The binder in this example was modelled against a helical surface of the flagellar protein FliJ from Pseudomonadota, where tyrosine, phenylalanine and leucine side chains lie among polar and charged ones.

The target sequence was: MKKSQRLNIIIDLQSQQESQALQMLGACQRQRQEMEAQLQNLKNYRQEYREKYDALKNRGLSISQLLEFRAFIDKLDKAIEAQGQTVEAKGRELVQFRKNWEQKHQKTKSMQKMSAQAASDEAKLVNKREQAEQDERASRFPRKNGMRSA

The starting design, a minibinder of 84 residues, was: SEAERQIYAGLRRLARIARRATPRDERRAQGHKRAIRRELESGRKPDVDRMLDHIHFVPVIQVDVDPGVLAIVIAIRKAIKVLA

A model of the two together, with the target as the first chain:
């Protein structure tokens, strides 16, 4: 089996690893995007809830109802903080998946370059054999024009 | 009526969570959910502002039982706003 053919088999395996790494990176990106959307939804809800609380306060809500709403705002702020930490952790995970994919991508490119060089070297060797065979054939049957015209 | 289906599905999920609350808190939460259902079943255009007022109280009551209540309520609010 030629060197280029052996390399192509290994490149196929490496390409599968690169594709798997890219799929993991894509899944991680989508998960982070979903977590960020959820965080923004919580922040929007907190703002709407604060506006509702201010409106109810002005219309004479009971003291116990106001305390219950304030306690909920605190819980909502804690949920927002927790979700923010989850987004940050996913961001760190995304950096690792991106680095892993980049490493596999560069390895695939390097192996493809090696295979192309091997195929080029193999083609040059074939051409040298064919040229040598043509040269040998020509030397056995030289043109006689110059000798007879002499 | 995709929005109405989403509201009903969300209310069913909230009702299951409310069963784990104290009996008092379950009654308070279920009262708000019944009011929302009454608006949808009235045969008239639902009063979106009234439904939003009721859904605001549900997470105040239920979030300690299950923090997942927040996501459910947010989805219900979005569906209610579609009816406006």
């Amino acid at each position: 089996m030629k060197k280029s053919q052996r390399l192509n088999i290994i490149i196929d395996l490496q390409s599968q690893q690169e594709s798997q790494a890219l799929q993991m990176l894509g899944a991680c990106q989508r998960q982070r995007q979903e977590m960020e959307a959820q965080l923004q939804n919580l922040k929007n809800y907190r703002q709407e809830y604060r506006e509702k609380y201010d409106a109810l306060k002005n219309r004479g809500l009971s003291i116990s109802q106001l305390l219950e709403f304030r306690a909920f705002i605190d819980k909502l702020d804690k949920a927002i903080e927790a979700q923010g930490q989850t987004v940050e952790a996913k961001g760190r995970e995304l950096v690792q998946f991106r680095k892993n994919w980049e490493q596999k991508h560069q390895k695939t490119k390097s192996m493809q370059k090696m295979s192309a060089q091997a195929a080029s070297d193999e083609a040059k060797l074939v051409n040298k054999r064919e040229q040598a065979e043509q040269d040998e054939r020509a030397s056995r049957f030289p043109r006689k024009n110059g000798m007879r015209s002499a | 009526s995709e929005a109405e289906r989403q509201i009903y599905a969300g209310l069913r999920r909230l009702a299951r969570i409310a069963r784990r609350a104290t009996p008092r808190d379950e009654r308070r939460a279920q009262g708000h959910k019944r009011a929302i259902r009454r608006e949808l079943e009235s045969g008239r255009k639902p009063d979106v502002d009234r439904m939003l007022d009721h859904i605001h109280f549900v997470p105040v009551i239920q979030v300690d039982v299950d923090p997942g209540v927040l996501a459910i309520v947010i989805a219900i609010r979005k569906a209610i706003k579609v009816l406006a």

All structures and binding effects here were predicted by a model, and experiments might show otherwise. Each candidate carried one substitution, made in the third or fourth helix of the best design so far.

The first candidate carried I74L, in the binder's fourth helix. The starting design could not be placed reliably on the target, so I74 had no assignable contacts. The candidate performed about the same in silico, and isoleucine was kept. Rearranging the branches of this side chain left the placement unresolved.

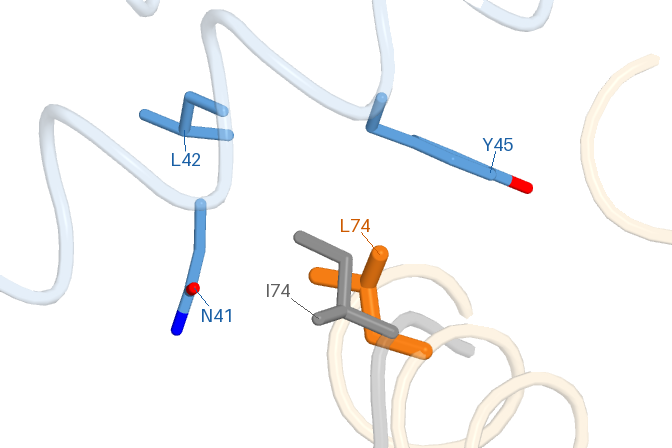
I74L is shown with the old side chain in gray, the new one in orange, and target residues N41, L42 and Y45 in blue. Throughout, dashed lines are the polar contacts of just the one model drawn; a bond that most other predictions lack is treated as absent in the text.

A71F put an aromatic ring in place of a methyl group on the same helix, again with no earlier contacts to go by. It outperformed the starting design in silico and was carried forward. The binder now took a defined position, with F71 against target Q38 and L42. The ring probably supplied enough buried surface to settle the helix there.

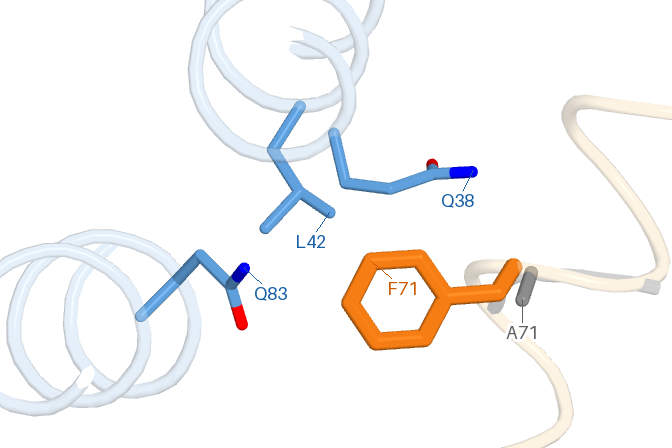
A71F is shown with target Q38, L42 and Q83.

In the third helix, V60F enlarged a valine that lay against target Y49, E68, F69 and F72. The substitution was expected to make little difference and was set aside. Phenylalanine touched the same residues, suggesting that the site had room for a ring but gained nothing from it.

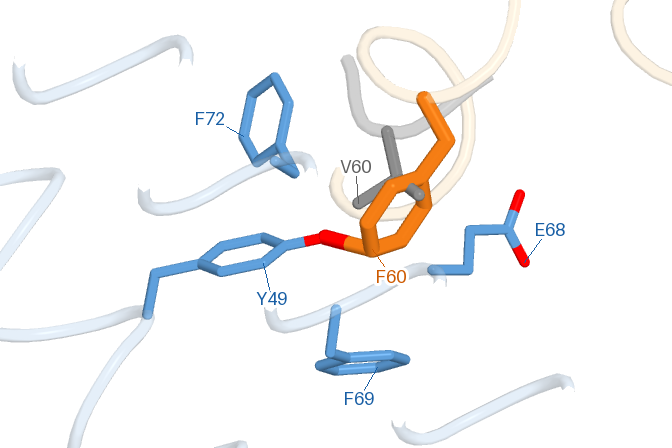
V60F appears among target Y49, E68, F69 and F72.

V65L lengthened a third-helix side chain that had no consistent contact with the target. This candidate ran level with the best design so far in silico, and valine stayed. Leucine found no lasting partner either, which likely explained the indifference.

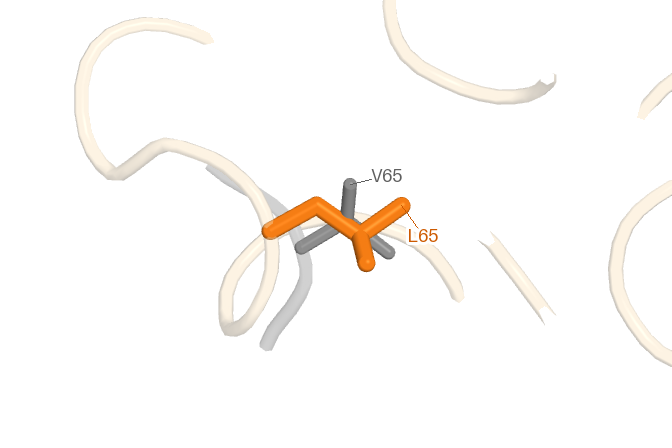
V65L is shown with no target residue near enough to draw.

L70D introduced a carboxylate where a fourth-helix leucine nestled among target L42, F72 and L76. It was expected to hurt severely and was rejected. The binder could no longer be positioned with confidence, plausibly because a charged group gives up favorable contacts with water on entering a nonpolar patch and receives little in return.

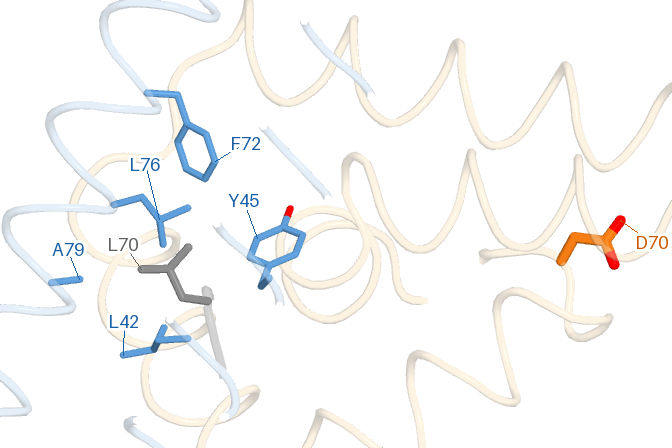
L70D is overlaid on the earlier design's pose, near target L42, F72 and L76.

L70V shortened that same leucine, keeping a hydrocarbon opposite target L42, F72 and L76. The candidate underperformed in silico, so leucine remained. Valine touched target Y45, F72 and L76 but no longer reached L42. Elsewhere, binder H56 gained a backbone hydrogen bond to target Y49, while binder D64 lost its packing against target K75. Position 70 appeared to need reach as well as nonpolar character.

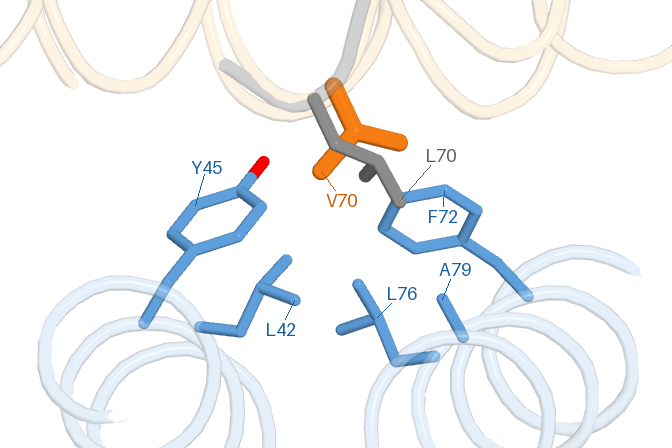
L70V is shown with target L42, Y45, F72 and L76.

D64E added a methylene to a third-helix aspartate that rested against target K75 and formed a salt bridge with it. The substitution was expected to hurt and was dropped. Glutamate kept both interactions, so the contacts did not explain the loss.

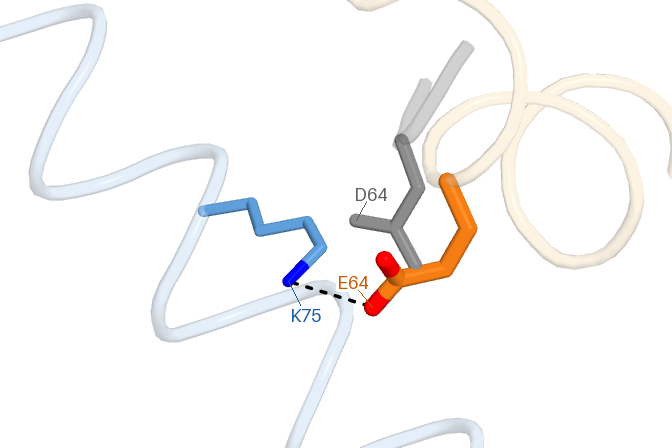
D64E appears beside target K75.

I74H placed an imidazole where the binder's isoleucine now sat against target N41, L42 and Y45. In silico it underperformed by a wide margin and was discarded. No dependable binding arrangement emerged. A flat, polar ring was probably a poor replacement for a branched hydrocarbon beside the target's leucine and tyrosine.

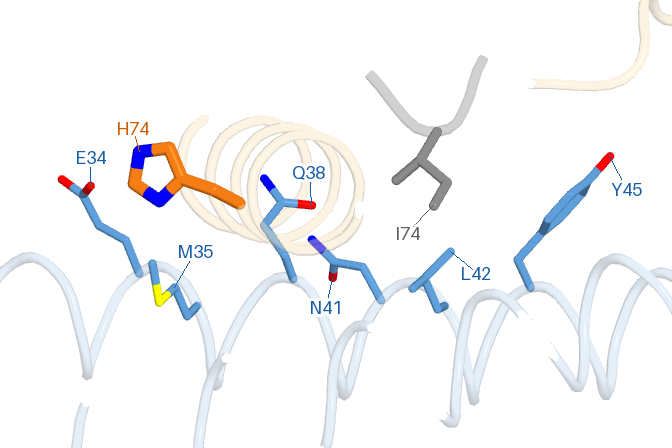
I74H is overlaid on the earlier design's pose, near target Q38, N41, L42 and Y45.

R77L removed the charge from a fourth-helix position where arginine lay along target Y45 and formed a salt bridge with target E48. This was expected to hurt greatly, and arginine was retained. The candidate's position on the target became uncertain. Leucine could offer nonpolar surface, but presumably could not replace arginine's combination of length and charge pairing.

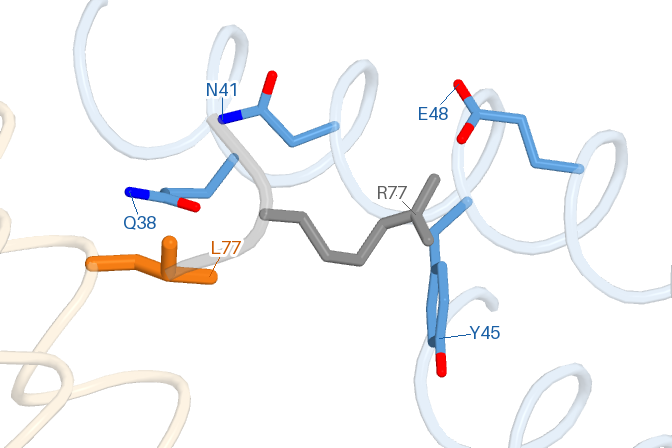
R77L is superimposed on the earlier design's pose, with target N41, Y45 and E48.

Next along the helix, K78S cut back a lysine that donated a hydrogen bond to target N41. The candidate underperformed heavily in silico and was not kept. It could not be placed reliably either. Serine can form hydrogen bonds but may have been too short to make this one, although that alone hardly accounted for so large an effect.

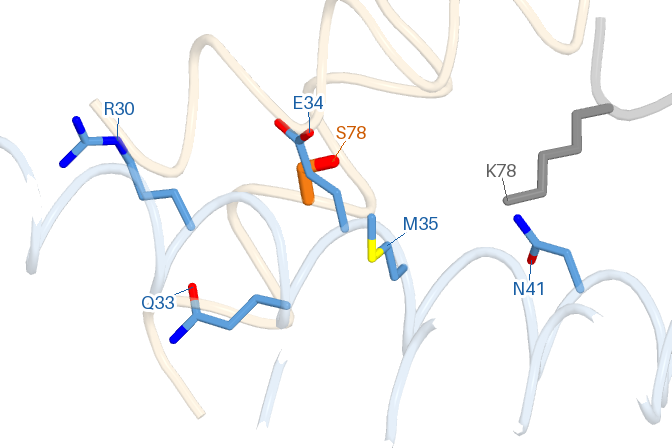
K78S is superimposed on the earlier design's pose, with target Q33, E34 and N41.

F57R exchanged a third-helix phenylalanine, which touched target F69, for a long cationic side chain. It was expected to help, and the candidate became the best design so far. R57 formed a salt bridge with target E68, and binder V63 came into contact with target K75. Pairing with the nearby acid apparently served this position better than the aromatic contact had.

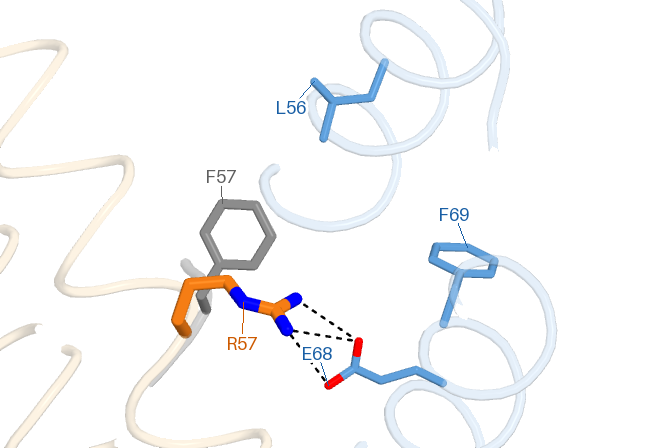
F57R is shown with target L56, E68 and F69.

R77E reversed the charge of the binder arginine that engaged target Y45 and E48. It underperformed in silico and was rejected. The packing and salt bridge were gone, and E77 sat near target E48, where the acids probably repelled each other. The penalty was milder than for R77L, but the binder now also carried R57, so the two results were not directly comparable.

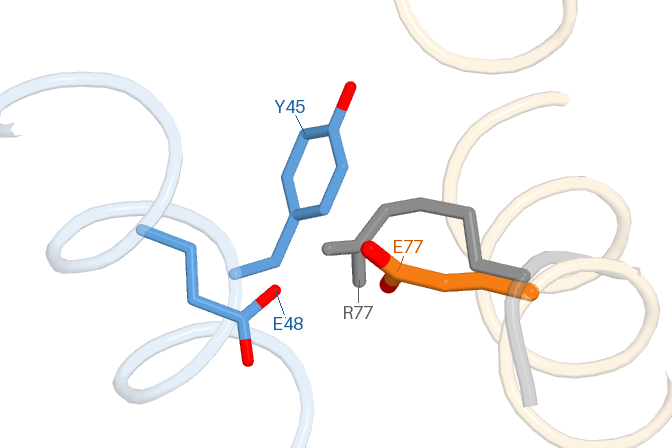
R77E appears with target Y45 and E48.

V73M extended a fourth-helix valine that only grazed target Y45. The substitution was expected to hurt badly, and valine was kept. Methionine reached target F72, but binder P59 lost its contact with that ring, and the salt bridge from binder R57 to target E68 disappeared. The longer side chain may have made its new contact by crowding the third helix away.

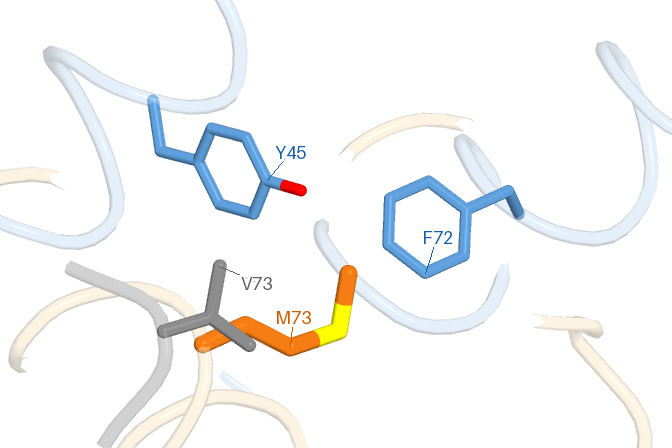
V73M is shown with target Y45 and F72.

V60E put an acid in place of the binder valine then touching target Y49, E68 and F72. In silico the candidate neither gained nor lost appreciably, and it was not adopted. E60 lay against target Y49 and F72 and hydrogen-bonded to Y49, while binder V73 settled against target Y45. The carboxylate also approached target E68, however, and repulsion may have cancelled those gains.

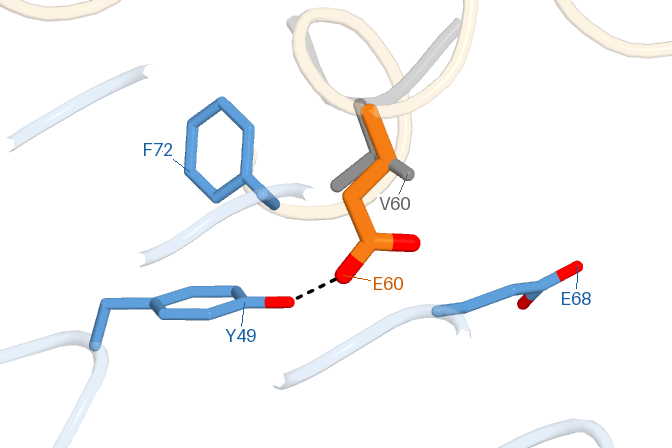
V60E appears among target Y49, E68 and F72.

I74M offered an unbranched, flexible side chain where isoleucine met target N41, L42 and Y45. It underperformed in silico, leaving isoleucine in place. Methionine touched the same residues, but binder R57 lost its salt bridge to target E68. A different shape here possibly shifted the binder enough to disturb the neighboring helix.

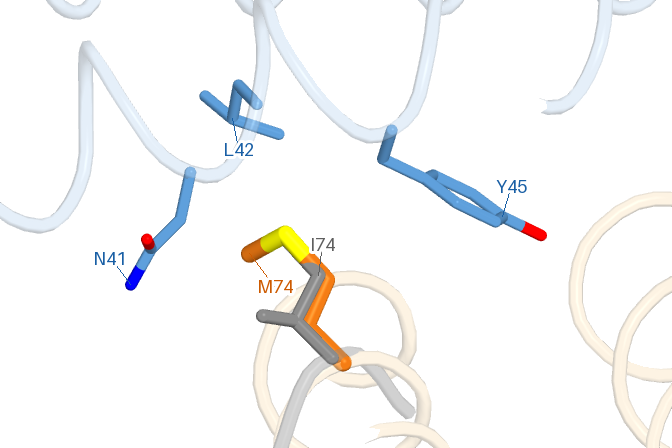
I74M is shown with target N41, L42 and Y45.

H56D replaced a third-helix histidine that leaned on target Y45 and K52. This candidate outperformed the best design so far in silico and took its place. Aspartate stayed against Y45, added a hydrogen bond to it and formed a salt bridge with K52. Binder V73 also closed onto target Y45. A carboxylate likely suited the site because it could complement both the tyrosine hydroxyl and the lysine's positive charge.

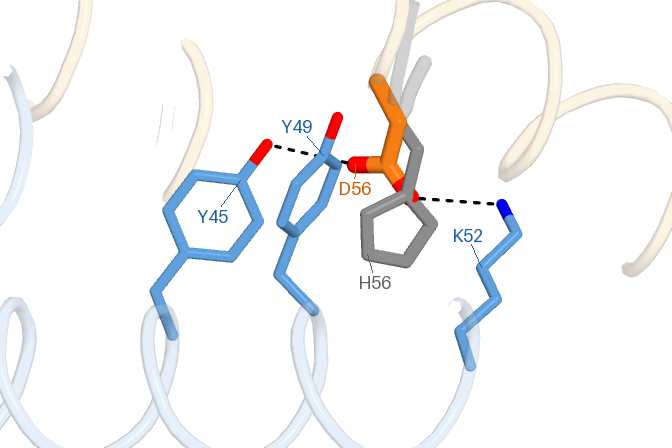
H56D appears with target Y45, Y49 and K52.

P59A changed a third-helix proline that contacted target F72. The substitution was expected to help and was carried forward. Alanine touched the same ring, so the contacts offered no explanation. One possibility was a more regular helix, since alanine has the backbone amide hydrogen that proline lacks.

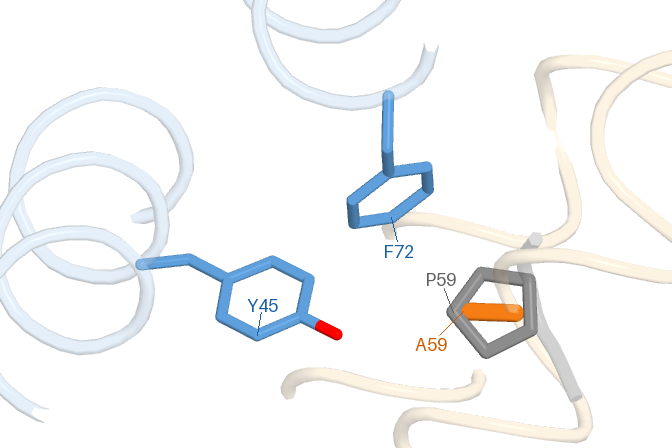
P59A is shown with target Y45 and F72.

R57K exchanged one cation for another at the binder position paired with target E68. It was expected neither to help nor to hurt, and arginine stayed. Lysine preserved the salt bridge, suggesting that positive charge on a long side chain mattered more than the group carrying it.

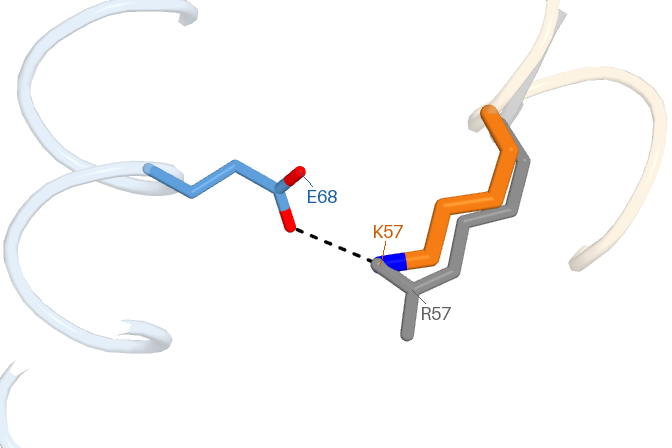
R57K appears beside target E68.

The best design overall carried H56D+F57R+P59A+A71F. It far outperformed the starting design in silico, and its interface was predicted with confidence.

Its sequence was: SEAERQIYAGLRRLARIARRATPRDERRAQGHKRAIRRELESGRKPDVDRMLDHIDRVAVIQVDVDPGVLFIVIAIRKAIKVLA

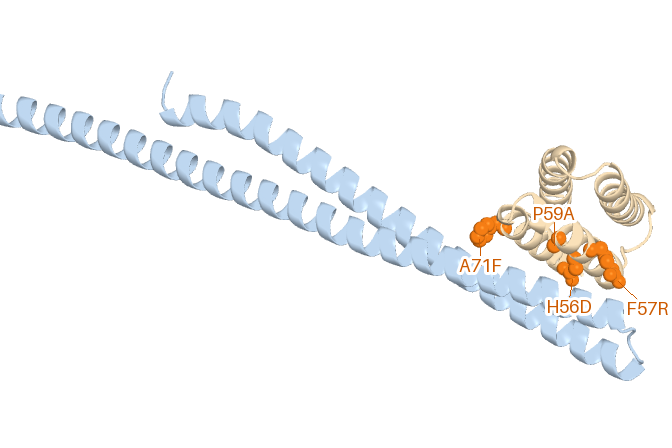
The whole final complex is shown with the target in pale blue, the binder in pale orange, and the side chains of H56D+F57R+P59A+A71F as orange spheres.

Taken together, the predictions favored a binder with a closely fitted nonpolar center. On the fourth helix, this meant a large ring at position 71 against target Q38 and L42, leucine at 70 reaching target L42, F72 and L76, isoleucine at 74 against target N41, L42 and Y45, and a compact valine at 73 beside target Y45. On the third helix, binder A59, V60 and V63 covered target F72, with alanine preferred to proline at 59. Position 60 tolerated a ring or an acid, and enlarging position 65 brought no benefit.

Around that center, the predictions favored complementary polar groups. Binder D53 and D56 paired with target K52, and binder D64, better as aspartate than glutamate, paired with target K75. Arginine or lysine at binder position 57 met target E68, binder R77 and K81 met target E48, and binder K78 hydrogen-bonded to target N41. The roles of binder D53, V63 and K81 rested on the modelled structure alone, since none was varied. The changes to avoid were polar groups at 70 or 74, a shorter side chain at 70, methionine at 73 or 74, and removal of the long, positively charged side chains at 77 and 78.